# Shaping a minibinder against staphopain A

Staphopain A is a secreted cysteine protease of Staphylococcus aureus.

Target sequence: YNEQYVNKLENFKIRETQGNNGWCAGYTMSALLNATYNTNKYHAEAVMRFLHPNLQGQQFQFTGLTPREMIYFEQTQGRSPQLLNRMTTYNEVDNLTKNNKGIAILGSRVESRNGMHAGHAMAVVGNAKLNNGQEVIIIWNPWDNGFMTQDAKNNVIPVSNGDHYQWYSSIYGY

Starting binder, 78 residues: MTAEQREVFFDVLARLHHVPDEVLDELLDEEEADRYVLEVMGQLFADYGVDDADFFLDAFEFLRDLFRRRYREYRRRR

Structure prediction before any mutation:
């Protein structure tokens, strides 16, 4: 994208992408912690196994994490994360990211399937101001080997498979 | 490192060293080998009551690399 201003977590790198599993929160937290600590020690499957040591087979493959489990893991890593029951604003992203603080997106699928709105975690990479003045948030969906931009005033995120996720909550302050 | 951390580390190491060939045959690639390491670690760390995330993650990096070498050697001679 063409931009006047870009601010990103300096060390955010895509090291792995989500396969056929329920570990989006593990991918999201691992990428954010690797970035904010400038390390490569966090791996999604290892984080999921640490939090669920006794699940086996498909129960492990398709388990997710609750917001409480995400906060707990971040606390074990010396962080003081906070739950925010909304999307972070452009200025909040700019300030947190400049101070090397991570933001996890808690999304809910807008499309109902079998009466359900599946949860999905994604990472905030940073923010940008486009040449037309539009303010955007830069997002990593763990499914993708790439980043996307989201209008900072719109909490409905279109994702690569055509679905939409409502950004209903944030875990921040990594 | 605590005594429990040392004991569980060596217990996992021993389990990985003695993995029978029929188990190795079922591991289709290195991703499944890594998953096997994590499965053994999860079970044994819970059994020993070791809940230190930093130790778990550090141990995984070492044990993963060690087990990958054994898995690659097995696949080469297979």
């Amino acid at each position: 994208y063409n931009e006047q201003y870009v601010n990103k977590l300096e060390n955010f790198k895509i090291r792995e992408t989500q396969g056929n599993n329920g570990w989006c929160a593990g991918y999201t937290m691992s990428a954010l912690l690797n970035a904010t600590y400038n390390t490569n020690k966090y791996h999604a499957e290892a984080v999921m196994r640490f939090l669920h040591p006794n699940l086996q087979g498909q129960q492990f493959q398709f388990t997710g994490l609750t917001p409480r489990e995400m906060i707990y893991f971040e606390q074990t890593q010396g962080r003081s994360p906070q739950l925010l029951n909304r999307m972070t604003t452009y200025n909040e992203v700019d300030n947190l990211t400049k101070n090397n603080k991570g933001i996890a997106i808690l999304g809910s699928r807008v499309e109902s399937r079998n009466g359900m709105h599946a949860g999905h975690a994604m990472a905030v990479v940073g923010n940008a101001k486009l040449n037309n003045g539009q303010e955007v948030i830069i997002i990593w969906n763990p499914w993708d080997n790439g980043f996307m931009t989201q209008d900072a005033k719109n909490n409905v995120i279109p994702v690569s498979n055509g679905d939409h996720y409502q950004w209903y909550s944030s875990i921040y302050g990594y | 490192m605590t005594a429990e951390q040392r004991e569980v580390f060596f217990d996992v190491l021993a389990r990985l060293h003695h993995v029978p060939d029929e188990v190795l045959d079922e591991l289709l690639d290195e991703e499944e080998a890594d998953r096997y390491v994590l499965e053994v670690m999860g079970q044994l760390f819970a059994d020993y009551g070791v809940d230190d995330a930093d130790f778990f993650l550090d141990a995984f990096e070492f044990l993963r690399d060690l087990f990958r070498r054994r898995y690659r050697e097995y696949r080469r001679r297979r």

The site centred on a target helix bearing E45, A46, R49 and F50, flanked by loop residues K41, Y42, H43 and P53, with helical F73, T76 and Q77 nearby. The binder met it with helices 3 and 4. All structures were computed, and each change in binding reflected how a predictive model judged the interface, not a measurement.

Each round mutated the parent, the best design so far. Residues below belong to the binder unless marked as the target's.

## Helices 3 and 4 across the site

Round 1, G42T/L57I, came out far behind in the prediction. G42 on helix 3 had grazed target R49 and P53, and L57 on helix 4 had rested against target K41 and Y42. The variant could not be placed reliably, leaving its new contacts unknown.

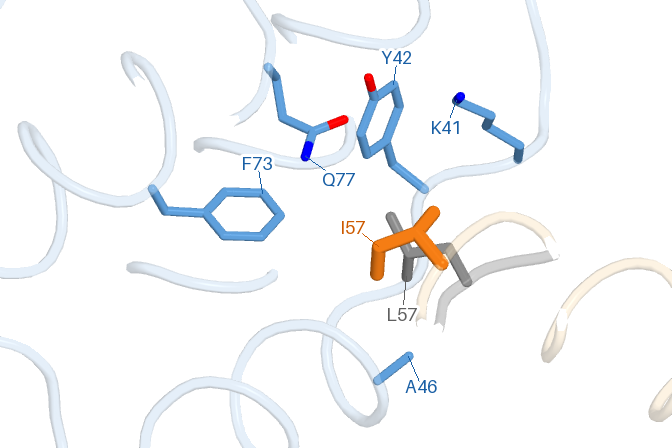
L57I near target K41, Y42 and F73, with the old side chain gray, the new orange and target residues blue. Here and below, any dashes link polar atoms that lie close in one sampled model; some don't hold up in repeat predictions, and the text doesn't count them.

Round 2, R35S/E39P, also fell far behind, with no dependable pose. On helix 3, R35 had formed a salt bridge with target E45, while E39 had brushed target R49 and Q56. Proline lacks a backbone amide hydrogen and may have disrupted the helix.

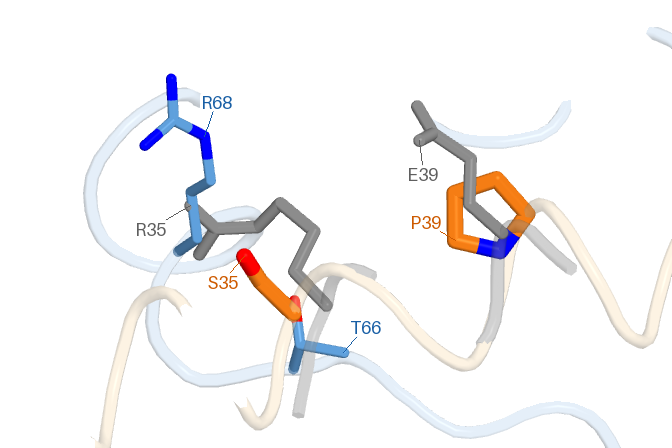
R35S/E39P near target T66 and R68, with the old binder overlaid on the new pose.

In round 3, E39D/D52Y trailed by a wide margin, its placement uncertain. E39 had been peripheral, and loop residue D52 had only skimmed target F50. Such light contacts did not explain the loss.

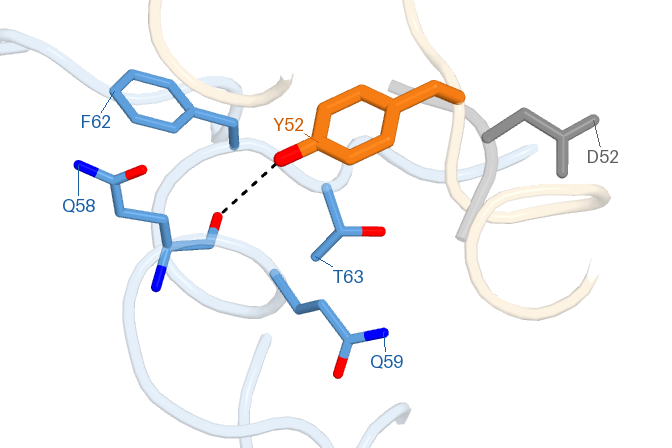
D52Y overlaid on the new pose, near target Q58, Q59 and F62.

Round 4 tried E39S/A53K and finished far behind, without a credible pose. A53 on helix 4 had sat against target F50, where a long, charged lysine plausibly fitted poorly, though E39S may have contributed.

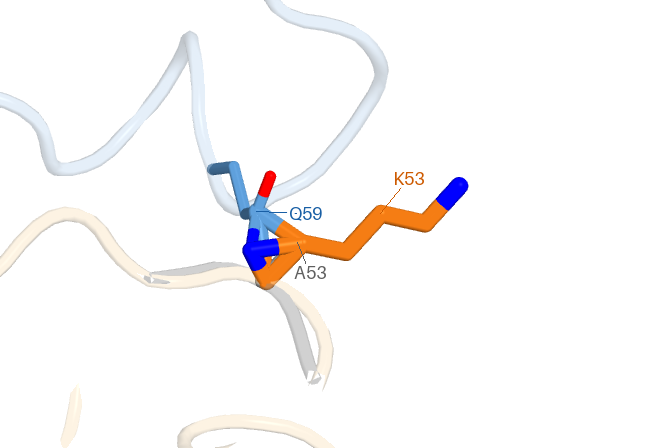
A53K overlaid on the new pose, near target Q59.

With D54H/E61A, round 5 landed far behind. On helix 4, D54 had made a salt bridge to target K41 and a hydrogen bond to target Q77, and E61 had hydrogen-bonded to target H43. With both carboxylates gone, no reliable pose emerged.

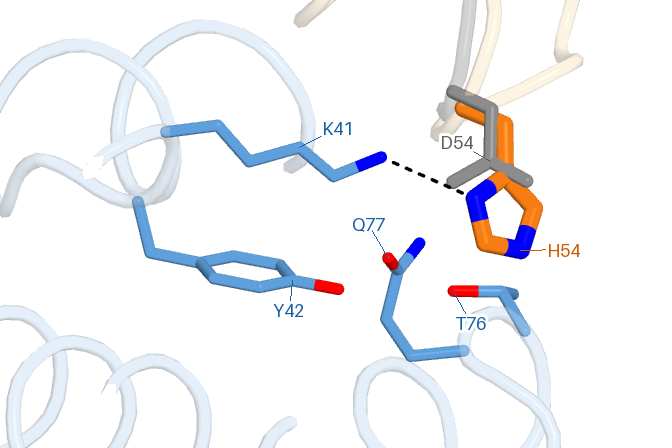
D54H beside target K41, Y42, T76 and Q77.

Round 6, L38H/A53N, dropped far behind and lacked a convincing placement. L38 on helix 3 had lain across target E45, A46 and R49, and A53 against target F50. Polar replacements probably suited these packing roles badly.

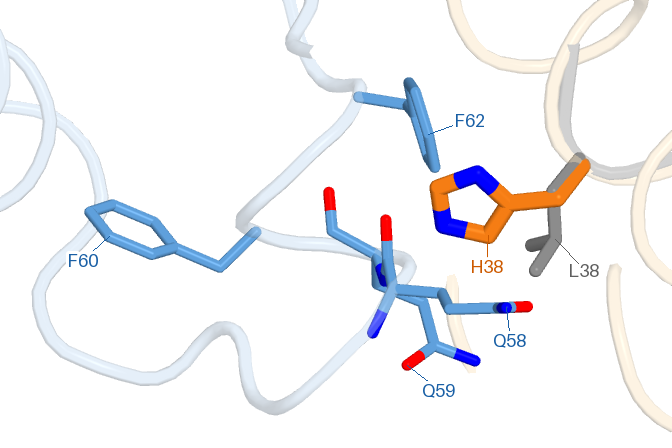
L38H overlaid on the new pose, near target Q58, Q59 and F60.

## Helix 4 and the loop before it

Round 7, D54P/L57I, came out slightly ahead and became the parent. P54 gave up the salt bridge and hydrogen bond, merely brushing target T76 and Q77. I57 kept leucine's partners and added target F73, while A53 gained packing against target F73 and T76, and E61 against target K41. Broader packing seemingly just outweighed the polar losses. Isoleucine's acceptance here cast suspicion on G42T in round 1.

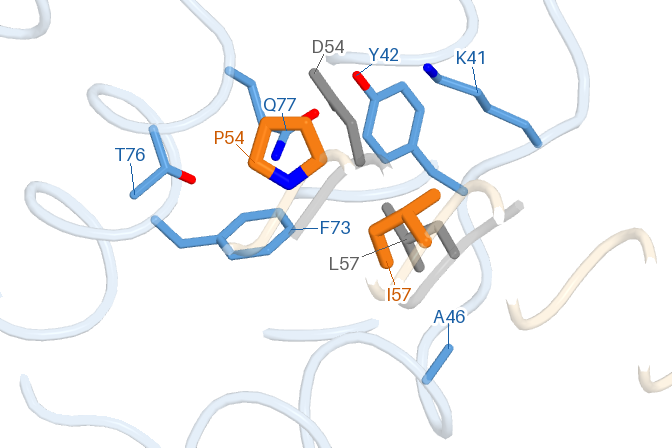
D54P/L57I among target K41, Y42, F73, T76 and Q77.

Round 8, D51R/F60Y, moved far ahead in the prediction and was carried forward. Loop residue D51 had scarcely reached target F50 and Y72, whereas the longer R51 lay against target F50 and hydrogen-bonded to its backbone. Y60 on helix 4 preserved the ring's packing against target H43 and A46. Arginine made the visible difference, but neither mutation was tested alone.

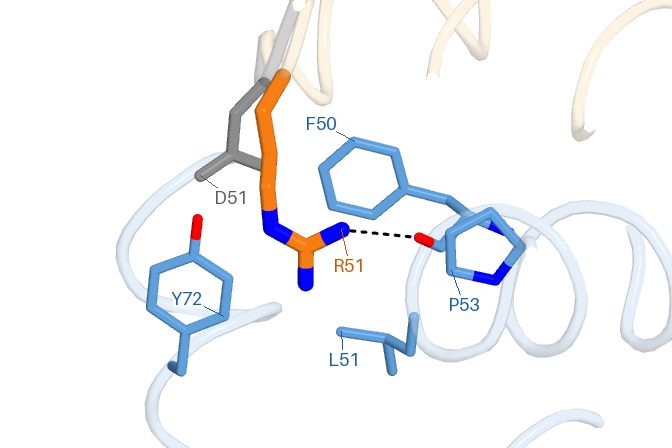
D51R beside target F50, L51, P53 and Y72.

## The face over target A46, R49 and F50

Round 9, G42V/A53L, ended far behind, with no trustworthy pose. G42 had lain near target R49 and P53, and A53 had nestled against target F50, F73 and T76. Both replacements were nonpolar, suggesting that bulk was the trouble.

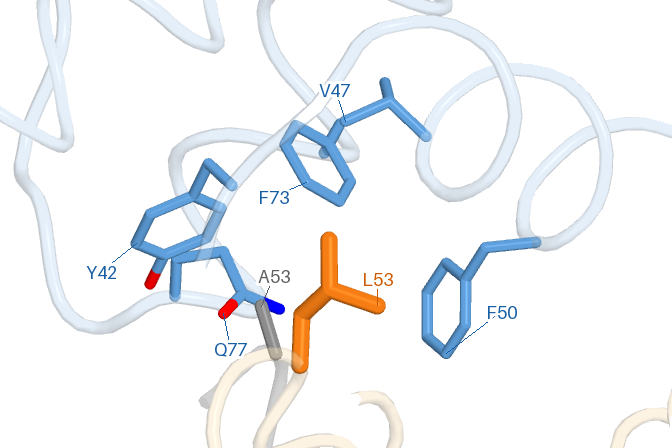
A53L overlaid on the new pose, near target Y42, F50 and F73.

The prediction put round 10, G42E/I57M, far behind. I57 had fitted against target K41, Y42, A46 and F73, but the variant's position was unresolved. Glutamate may have crowded glycine's spot, and flexible methionine may have packed less neatly.

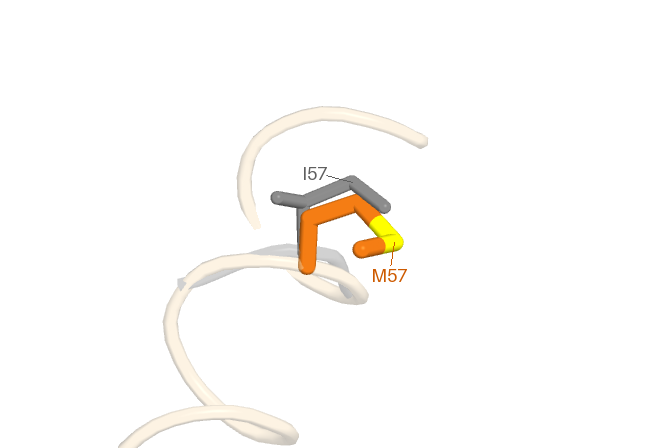
I57M overlaid on the new pose, with no target residue close enough to draw.

Round 11, R35H/L38E, lagged far behind and yielded no firm pose. Both original residues had leaned on target E45. Replacing leucine with a carboxylate beside that acid probably exchanged packing for repulsion.

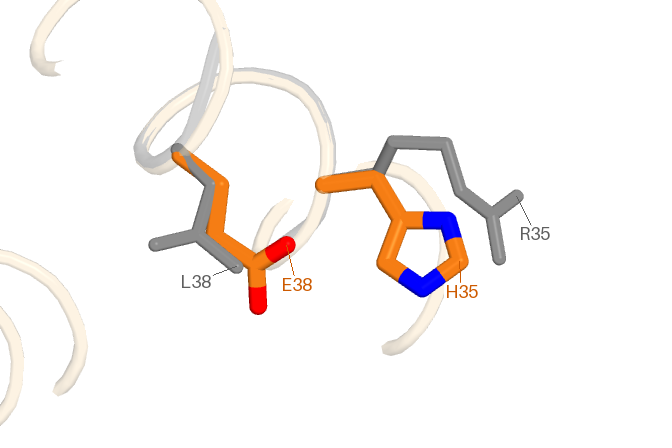
R35H/L38E overlaid on the new pose, with no target residue in drawing range.

## Helix 4 along target K41 to F50

In round 12, I57F/E61D came out far behind. F57 kept isoleucine's partners and added target V47, but the shorter D61 hardly reached target K41, where E61 had packed. L38 also lost its packing against target R49, R51 against target F50, and A53 against target F73. The larger ring may have gained a local contact by wedging its neighbours away.

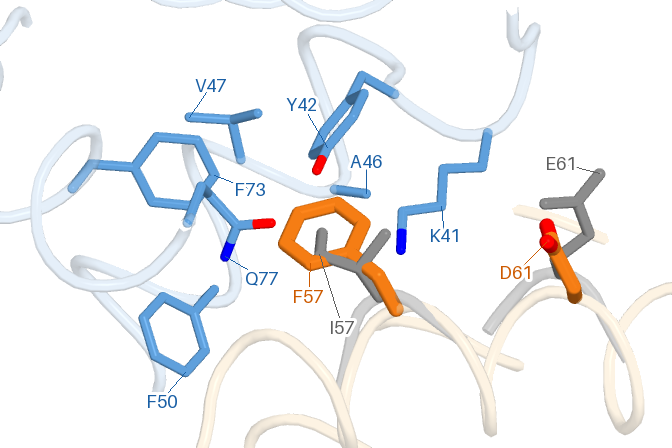
I57F/E61D among target K41, Y42, V47, F50 and F73.

Round 13, A53L/E61T, finished far behind, its pose undetermined. Leucine again may have overfilled alanine's place by target F50, F73 and T76, while threonine lacked glutamate's charge and reach toward target K41.

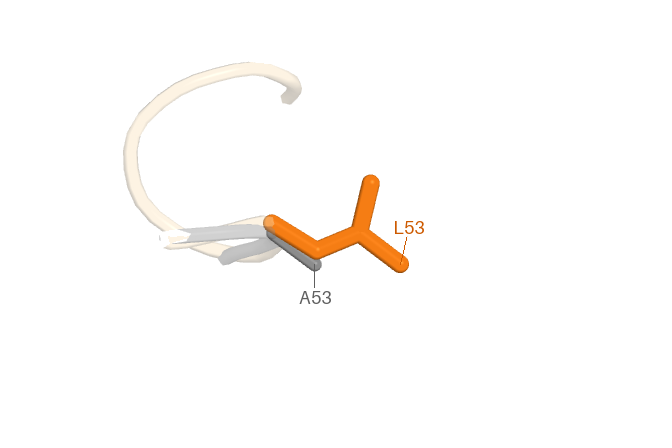
A53L overlaid on the new pose, with no target residue near enough to show.

D52K/Y60E left round 14 far behind, with no secure placement. D52 had only grazed target F50, but Y60 had covered target H43 and A46. Trading that ring for a charge seemed the likelier cause.

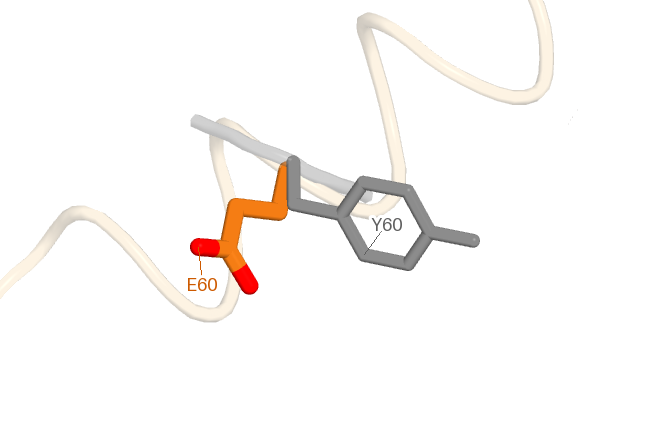
Y60E overlaid on the new pose, with no target residue close enough to draw.

Round 15, F56I/R64M, fell far behind and could not be positioned confidently. On helix 4, F56 had pressed against target R49 and F50, and R64 had hydrogen-bonded to target H43. Isoleucine lacked the flat ring and methionine the hydrogen-bond donor, and either loss could have mattered.

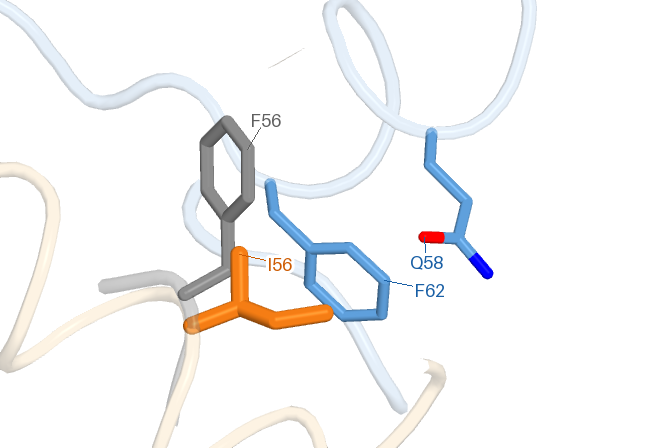
F56I overlaid on the new pose, near target Q58 and F62.

## Along helix 3

Round 16, Q43S/Y48F, came out about level, and the parent stayed. Serine skimmed target P53 as glutamine had, and neither ring at position 48 made lasting target contact. Both helix 3 positions appeared peripheral.

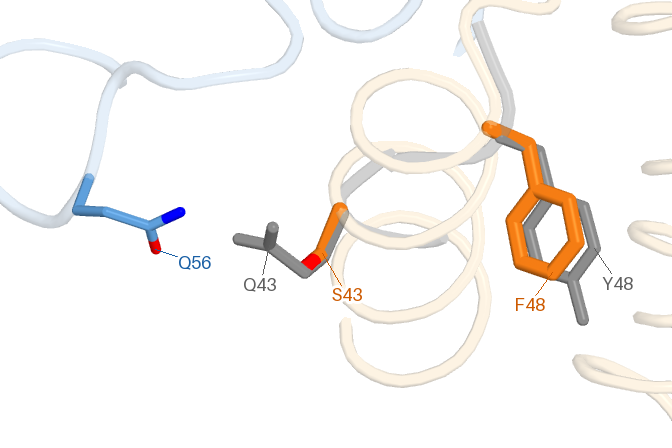
Q43S/Y48F with target Q56.

Round 17, E31R/R35S, came out ahead and became the parent. S35 replaced arginine's packing and salt bridge with a hydrogen bond to the same target E45. Position 31, also on helix 3, had no persistent target contact before or after, so the contacts did not readily explain the gain. The salt bridge was dispensable here, pointing toward proline as the problem in round 2.

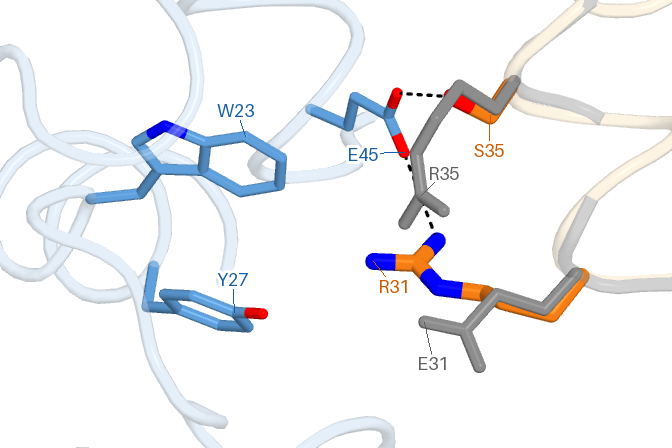
E31R/R35S with target W23, Y27 and E45.

Round 18, G42S/Y60L, ended far behind, without a reliable pose. Even serine may have been too large near target R49 and P53, although losing the ring against target H43 and A46 was an equally plausible cause.

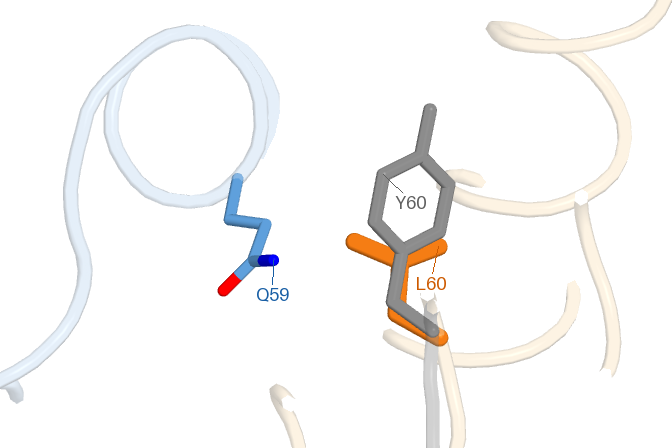
Y60L overlaid on the new pose, near target Q59.

## The whole interface

The best design came from round 17 and carried E31R/R35S/D51R/D54P/L57I/F60Y. It stood far ahead of the start, with a confidently predicted interface.

Final sequence: MTAEQREVFFDVLARLHHVPDEVLDELLDEREADSYVLEVMGQLFADYGVRDAPFFIDAYEFLRDLFRRRYREYRRRR

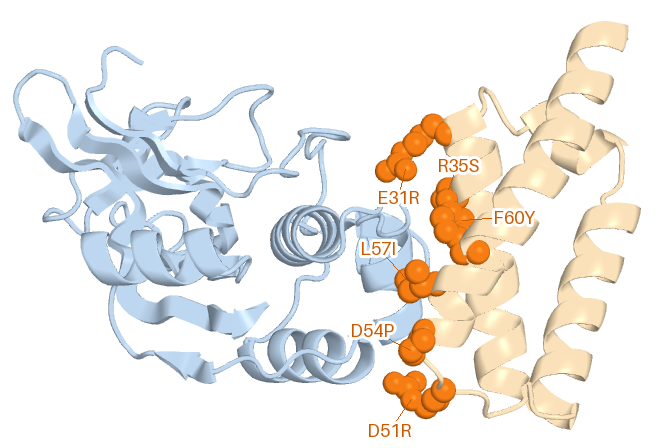
The final complex, with the target pale blue, the binder pale orange and side chains changed from the start as orange spheres.

The predictions favored a closely fitted, largely nonpolar centre: L38 across target E45, A46 and R49, I57 against target K41, Y42, A46 and F73, and small A53 against target F50, F73 and T76. Aromatic rings completed it, F56 over target R49 and F50, and Y60 over target H43 and A46. A46 of the binder rested on target P53, and P54 on target T76.

Around that centre they favored polar partners: S35 for target E45, acidic D58 for a salt bridge with target K41, and E61 and R64 for hydrogen bonds to target H43. R51 arrived with the largest gain, though it was not among the final model's main contacts.

The predictions disfavored pairs that enlarged G42 or A53, made position 38 polar, removed the ring at 56 or 60, shortened E61, put proline at 39, or put phenylalanine or methionine at 57. Because mutations always came in pairs, each single-position warning remained an inference, best supported where it recurred, as at G42 and A53.